Q: A tyrosine on a helix near the target's C-terminus lies against the starting binder. What are these two proteins?

A: The target is a HicB family antitoxin from a Lactobacillus type II toxin-antitoxin system, and the binder is a three-helix minibinder of 80 residues. Every structure and outcome here is computed, and none is a measurement.

Q: I take this as the target sequence: MIGWMVAYIIMKNYPVIAKEYDDDGHYFVVTSPNVQGMVVEGDTLDEAIEEASYDIADWFEVKGKIENAVDPSDWYLEDDEKLAYVPVNLINFYKKYGEAEEQ

And this as the starting binder: SSKILQIIIDDLIDALKEFAKDAEEFKTMSEEMAEELKKFMMEAVDDDDEEMKKKVDEDIEEVKKILDEEYQEVKKKEKQ

Here is the predicted structure of the unmutated complex.
Amino acid sequence: MIGWMVAYIIMKNYPVIAKEYDDDGHYFVVTSPNVQGMVVEGDTLDEAIEEASYDIADWFEVKGKIENAVDPSDWYLEDDEKLAYVPVNLINFYKKYGEAEEQ
Amino acid sequence: SSKILQIIIDDLIDALKEFAKDAEEFKTMSEEMAEELKKFMMEAVDDDDEEMKKKVDEDIEEVKKILDEEYQEVKKKEKQ
Repeated sequence: MIGWMVAYIIMKNYPVIAKEYDDDGHYFVVTSPNVQGMVVEGDTLDEAIEEASYDIADWFEVKGKIENAVDPSDWYLEDDEKLAYVPVNLINFYKKYGEAEEQ
Repeated sequence: SSKILQIIIDDLIDALKEFAKDAEEFKTMSEEMAEELKKFMMEAVDDDDEEMKKKVDEDIEEVKKILDEEYQEVKKKEKQ
């Protein structure tokens, strides 16, 4: 089962709050109590989640250390909010930031 | 090194502390984790990118060193 454990560690599923809007077209906004200041929009939920993954990865790189995903079970969600998970592939960002480190 | 690598290492250590039952299992699991991590990293590297392959090799050796240092601490505590 070690392969599964490593895969789980490198593919972070980071909890976020998704809110659907229909006030100026149809779109989604993604935020997280754990990522201060992140507000990401997308025309679809998938697009908003993809954009959030870049912001979350940048936040990981800036912090230098991140604890495991904070338990979202205590989050209070409004009726128009739902829990979503943003997949962040740490190997992709390791390659990106490793190359930048050499410069 | 990369802060991303540091995050991965810390999470590997947390998993080892949570699931390994004793120092012997910690050592065995840590060796397997390092090899699995190497596989994931090498799969992401372009076949002709020798500089990045070298960096992965170097980073994996650092991972192994850090995990072995944790193993020595776990083993020391077992003898107390």

Substitutions always refer to the binder. Its Asp11 touches target Ile9 and forms a salt bridge with Lys12, while its Phe40, in helix 2, rests on target Val6, Ala7 and Ile10. How would D11N/F40Q fare against the start?

A: Likely worse, so the start stays. Asn11 hydrogen-bonds to the target's Ile9 backbone but loses the salt bridge, and Gln40 only grazes the target. Either the lost charge or a polar group on a hydrophobic patch could be responsible.

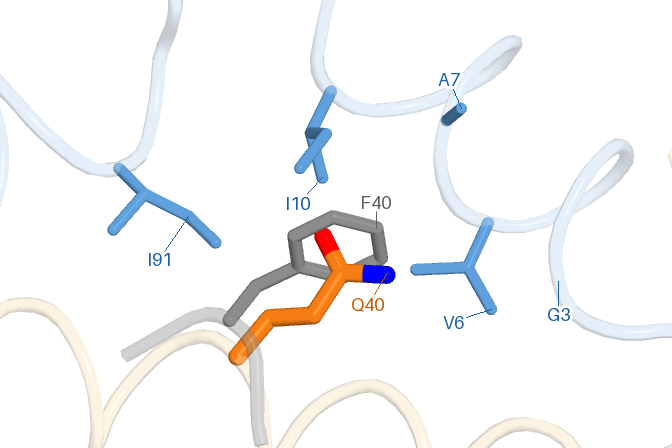
F40Q near target Gly3, Val6, Ala7, Ile10 and Ile91, with the old side chain gray, the new one orange and target residues blue. In every panel, a dashed line is a polar contact in that particular model; the discussion ignores those that don't recur across predictions.

Q: Binder Glu73 and Lys76, in helix 3, make no lasting target contact. Would E73K/K76A be worth keeping?

A: Not especially; predicted binding barely changes, and the start remains. Neither new side chain engages the target, which probably explains the indifference.

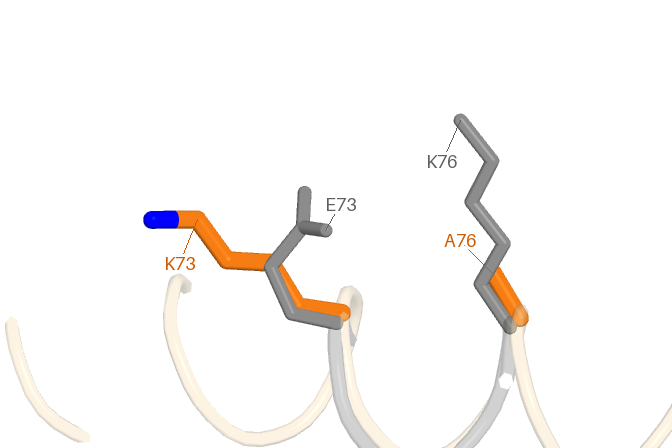
E73K/K76A, with no target residue close enough to draw.

Q: Besides Phe40 on its hydrophobic patch, the binder has loop residue Asp49 near target Glu99, and Glu51 with no steady partner. True or false: F40L/D49N/E51K binds less tightly than the start.

A: False; it is predicted to bind more tightly and becomes the best design so far. Leu40 lies against target Ile91, Asn49 brushes Glu99, and Lys51 has no steady contact. Removing two acids near the target's acidic tail may ease repulsion, though no substitution can be credited alone.

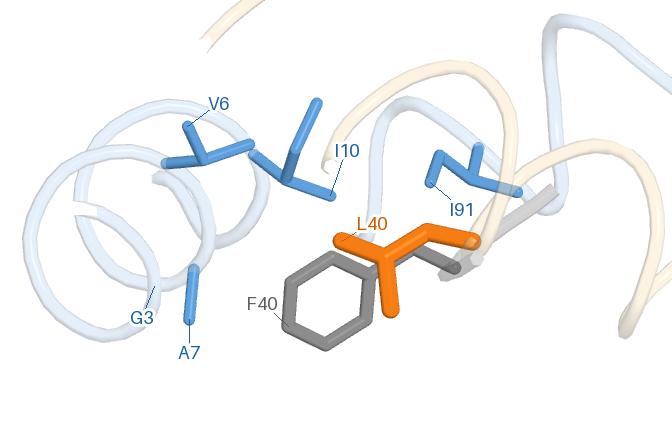
F40L near target Gly3, Val6, Ala7, Ile10 and Ile91.

Q: In helix 3, binder Met52 now lies on target Gly98 and Glu99, while Gln72 has no stable contact. What does M52L/Q72E do to affinity?

A: It lowers predicted affinity, so neither is kept. Leu52 retains Gly98 but loses Glu99, and Glu72 stays clear of the target. Methionine's longer, unbranched chain may follow this helix surface better.

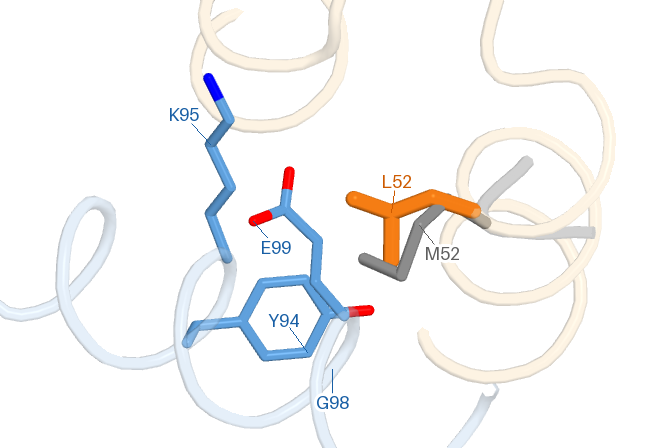
M52L near target Tyr94, Lys95, Gly98 and Glu99.

Q: Binder Met33, in helix 2, covers target Ile2, Met5 and Val6, and binder Val56 touches target Tyr94. Which way does M33V/V56L shift affinity?

A: Sharply downward in the prediction, and the mutant is dropped. Val33 and binder Met29 both lose target Met5, while Leu56 hardly meets Tyr94. Branching close to the backbone may suit position 33 poorly, but the loosened packing around Tyr94 could matter as much.

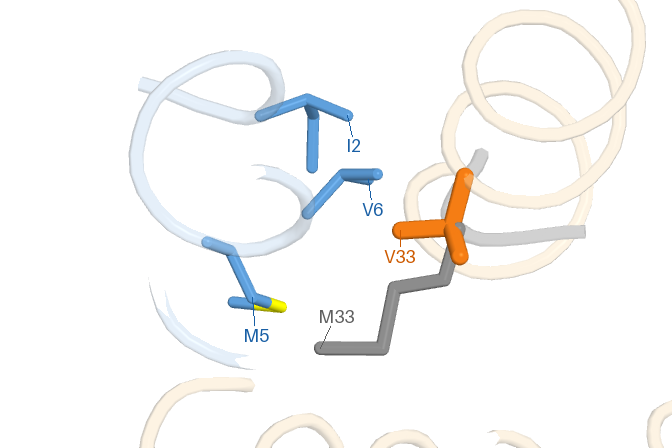
M33V near target Ile2, Met5 and Val6.

Q: Binder Leu37 skims target Val6, Ile10 and Ile91, and Met52 sits on Gly98 and Glu99. How would L37F/M52Y compare with the best design so far?

A: Likely much worse, so it is discarded. Phe37 contacts target Ile10 and Ile91, and Tyr52 contacts Lys95 and Glu99. However, the salt bridges from binder Asp46 to target Lys95 and binder Lys55 to target Glu101 vanish. The rings may displace neighbouring interactions.

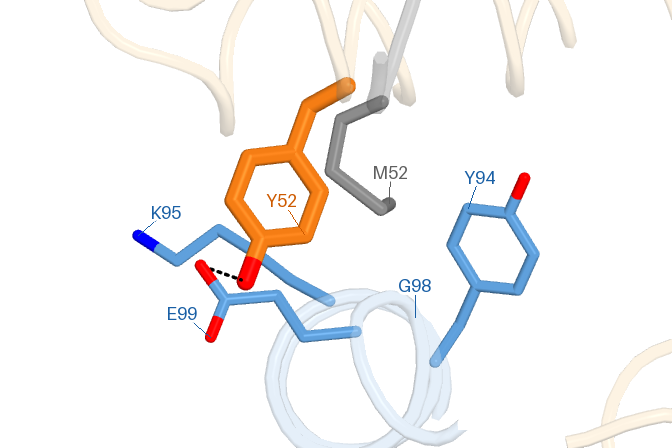
M52Y near target Tyr94, Lys95, Gly98 and Glu99.

Q: Binder Lys3, at the start of helix 1, touches target Glu61 and Gly64 and hydrogen-bonds to the Val62 backbone. Lys79 has no steady contact. Would K3G/K79N be worth adopting?

A: Yes, predicted binding improves, making this the best design so far. The Gly3 backbone hydrogen-bonds to target Glu61, and binder Ile4 gains target Phe60, while Asn79 remains uninvolved. Shedding the lysine side chain may let the helix tip settle closer, although the two substitutions are not separated.

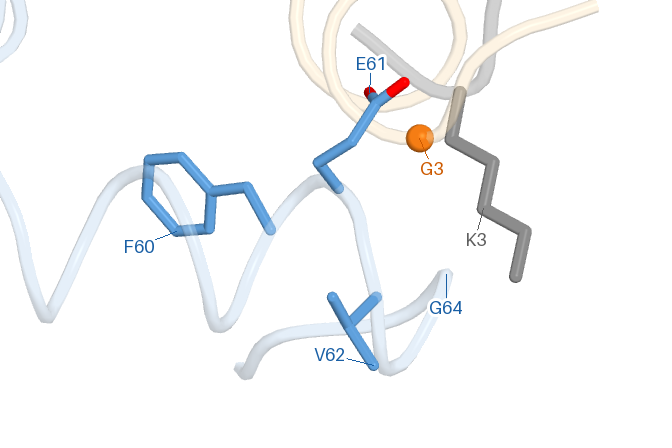
K3G near target Phe60, Glu61, Val62 and Gly64.

Q: Binder Leu12 leans on target Ile9, and the backbone of loop residue Ala44 hydrogen-bonds to target Lys95. True or false: L12M/A44E weakens binding.

A: False; predicted binding is tighter, and both carry forward. Met12 keeps Ile9, and Glu44 has no steady contact. Target Lys95 loses its salt bridge to Asp46 but now hydrogen-bonds to the backbones of binder Leu40, Met41 and Glu43. Capping the end of helix 2 with this positive charge may be the benefit.

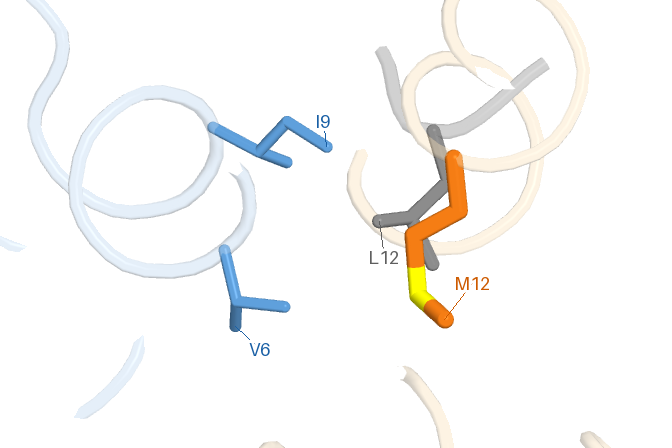
L12M near target Val6 and Ile9.

Q: Binder Ile4 nestles among target Phe60, Glu61, Leu90, Tyr94 and Tyr97, and Asp11 still pairs with Lys12. What does I4M/D11E do to affinity?

A: It greatly lowers predicted affinity and is set aside. Met4 gains target Phe93 but no longer packs against Phe60 or Glu61, while Glu11 preserves the salt bridge. The pocket may prefer isoleucine's compact shape, and the right charge at 11 may not be enough.

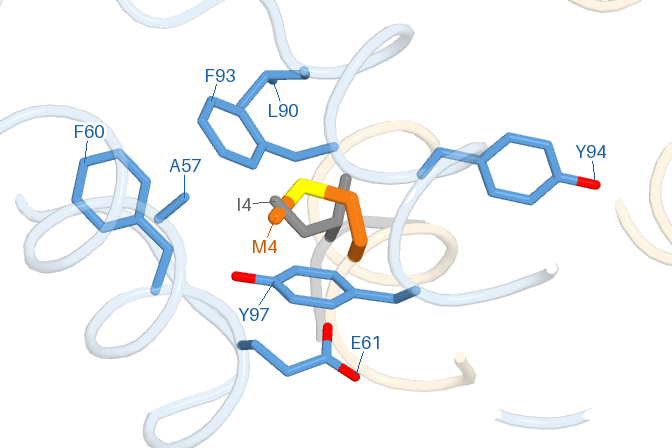
I4M near target Ala57, Phe60, Glu61, Leu90, Phe93, Tyr94 and Tyr97.

Q: Binder Ile7 contacts target Phe60, Gly64, Lys65 and Ile66, Glu32 touches Ile2, and Met52 spans Lys95, Gly98 and Glu99. Which direction do you predict for I7L/E32K/M52W?

A: Steeply downward, so the best design so far stands. Leu7 leaves target Gly64 and Lys65 for Lys12 and Leu90, Lys32 keeps Ile2, and Trp52 trades Glu99 for Tyr94. Binder Leu40 and Met41 lose their backbone bonds to Lys95, perhaps because the tryptophan disturbs it.

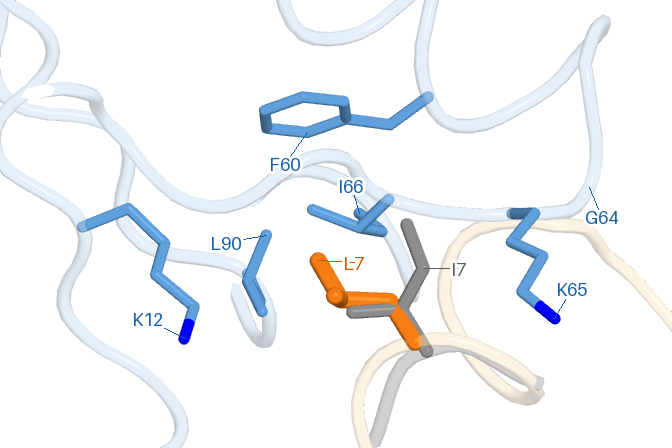
I7L near target Lys12, Phe60, Gly64, Lys65, Ile66 and Leu90.

Q: Binder Ile4 occupies its largely aromatic pocket, and Met29 covers target Ile2 and Met5. How would the binder fare with I4E/M29V?

A: Likely far worse, and neither is retained. Glu4 packs only against target Phe93 and sits near the like charge of Glu61, while Val29 scarcely reaches Ile2. Hydrophobic contact shrinks at both ends of the site, and repulsion probably adds to the cost.

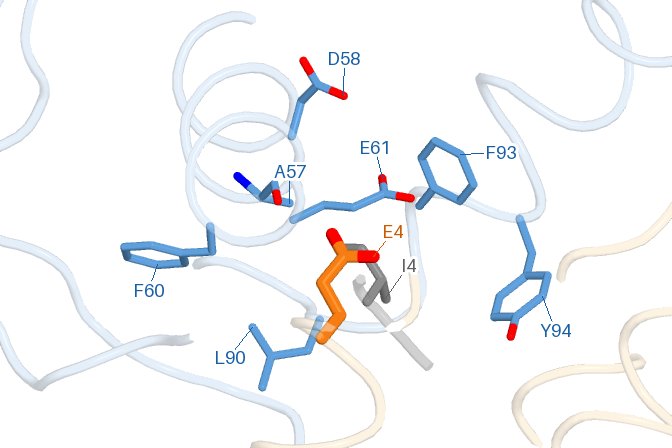
I4E near target Ala57, Asp58, Phe60, Glu61, Leu90, Phe93 and Tyr94.

Q: Binder Ile8 rests on target Leu90, Asp10 grazes Gly64, and Leu37 lightly meets Val6, Ile10 and Ile91. Is I8K/D10I/L37A worth keeping?

A: No, predicted binding declines severely. The mutant has no reliably modelled placement, so its contacts cannot be read. A charge against Leu90 or a cavity at position 37 might be to blame, but that is conjecture.

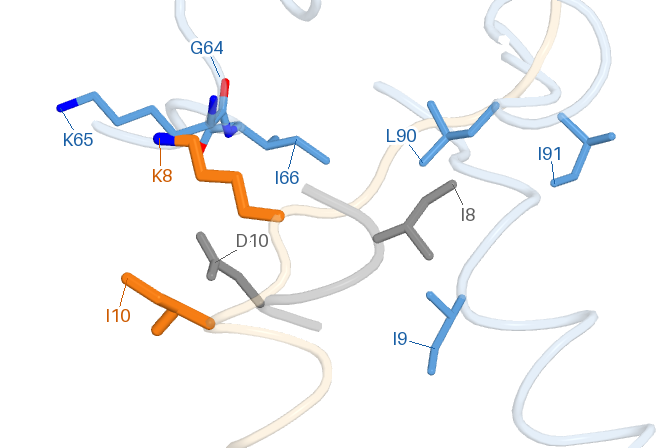
I8K/D10I laid onto the earlier design's pose, near target Ile9, Gly64, Lys65, Ile66, Leu90 and Ile91.

Q: Binder Glu43 offers its backbone to target Lys95, and Met52 lies along Lys95, Gly98 and Glu99. True or false: E43K/M52I binds less tightly.

A: True, by a wide predicted margin, so it is rejected. Lys43 keeps the backbone bond, but Ile52 merely brushes Glu99, and binder Gly3 and Ile4 lose their bonds to target Glu61. Once again, methionine's shape seems hard to replace, though Lys43 may contribute.

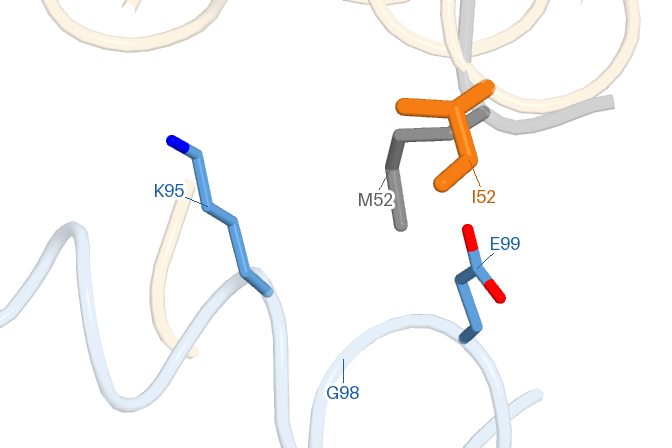
M52I near target Lys95, Gly98 and Glu99.

Q: Binder Asp11 meets target Ile9 and Lys12, and Met33 covers Ile2, Met5 and Val6. What does D11F/M33I do to affinity?

A: It lowers predicted affinity considerably and is not adopted. Phe11 touches target Lys12, Ile66 and Leu90 but cannot form the salt bridge. Ile33 keeps its partners and adds Ile9. The extra packing apparently fails to offset the lost charge pair or an awkward branch at 33.

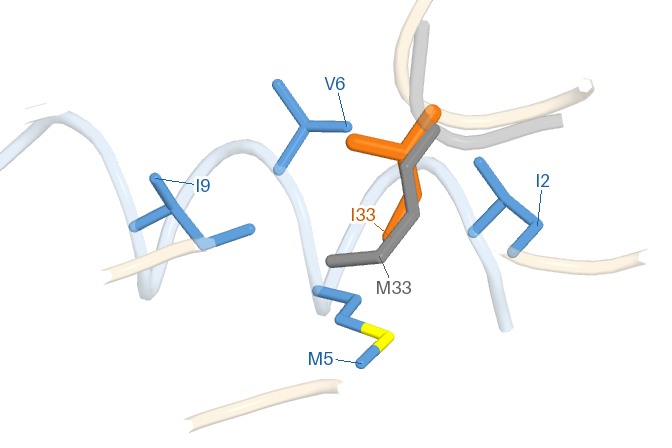
M33I near target Ile2, Met5, Val6 and Ile9.

Q: Binder Glu36 lies on target Gly3 and Val6, Leu37 skims the nearby hydrophobic patch, and Asp59 touches and hydrogen-bonds to target Tyr94. Which way does E36Q/L37M/D59N move affinity?

A: Strongly downward in the prediction, so none is kept. Gln36 and Asn59 preserve their contacts, and Met37 grazes only Val6. A few others slip, including binder Glu43 to target Lys95, but the contacts do not explain so large a drop.

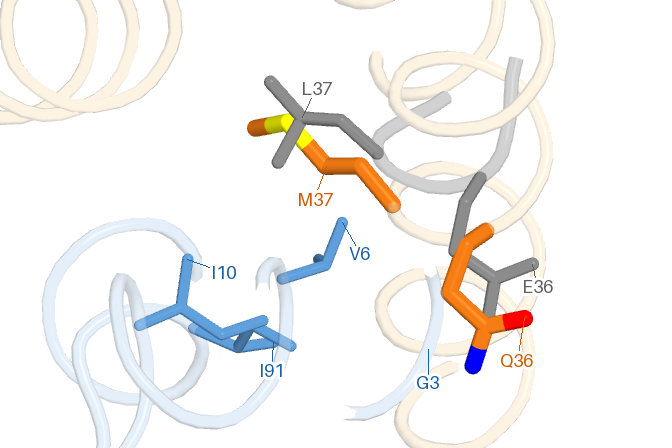
E36Q/L37M near target Gly3, Val6, Ile10 and Ile91.

Q: Binder Ser2 hydrogen-bonds to target Glu61, as does the backbone of Ile4 from its pocket. How would S2D/I4M fare?

A: Likely much worse, leaving the best design so far unchanged. Asp2 has no steady contact, and Met4 touches target Ala57, Phe60, Leu90, Phe93, Tyr94 and Tyr97 but loses Glu61. An acid probably suits that glutamate poorly, and methionine again appears to disturb the fit beside it.

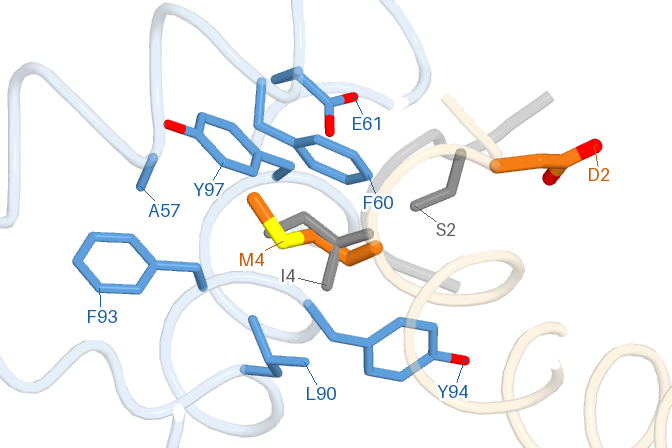
S2D/I4M near target Ala57, Phe60, Glu61, Leu90, Phe93, Tyr94 and Tyr97.

Q: Which design is best overall?

A: The one carrying K3G/L12M/F40L/A44E/D49N/E51K/K79N. It is predicted to bind far better than the start, with a confidently modelled interface.

Its sequence is: SSGILQIIIDDMIDALKEFAKDAEEFKTMSEEMAEELKKLMMEEVDDDNEKMKKKVDEDIEEVKKILDEEYQEVKKKENQ

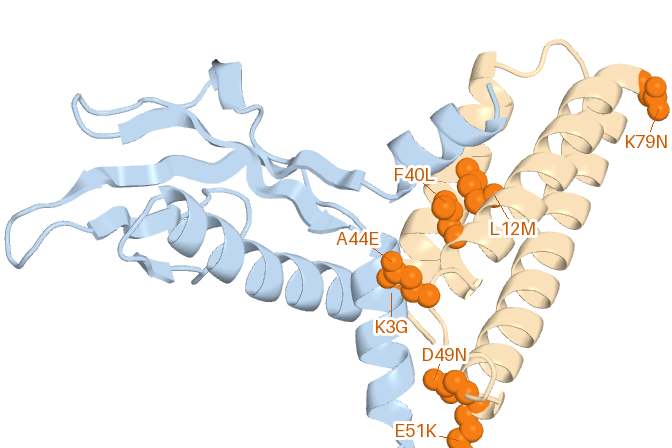
The final complex, with the target pale blue, the binder pale orange and side chains that differ from the start as orange spheres.

Q: What does this target want from a binder?

A: The predictions favor closely fitted hydrophobic side chains, though substitutions come in groups and individual preferences remain inferences. Binder Ile4 fills the pocket by target Phe60, Leu90, Tyr94 and Tyr97, flanked by Ile7 and Ile8. Binder Met12, Phe19, Met29 and Met33 cover the target's N-terminal helix. Binder Met41, Lys55 and Asp59 surround target Tyr94, and flexible Met52 follows that helix onward.

Among polar contacts, they favor a small, uncharged helix tip bonding to target Glu61, an aspartate at 11 for target Lys12, and backbone carbonyls around target Lys95. Neutral Asn49 and positive Lys51 suit the target's acidic tail.

They argue against acids at binder positions 2 and 4, branched or aromatic replacements for Met52, valine or isoleucine at 33, and changes to Ile4, Asp11 or Leu37, even when a bulkier side chain offers more contact.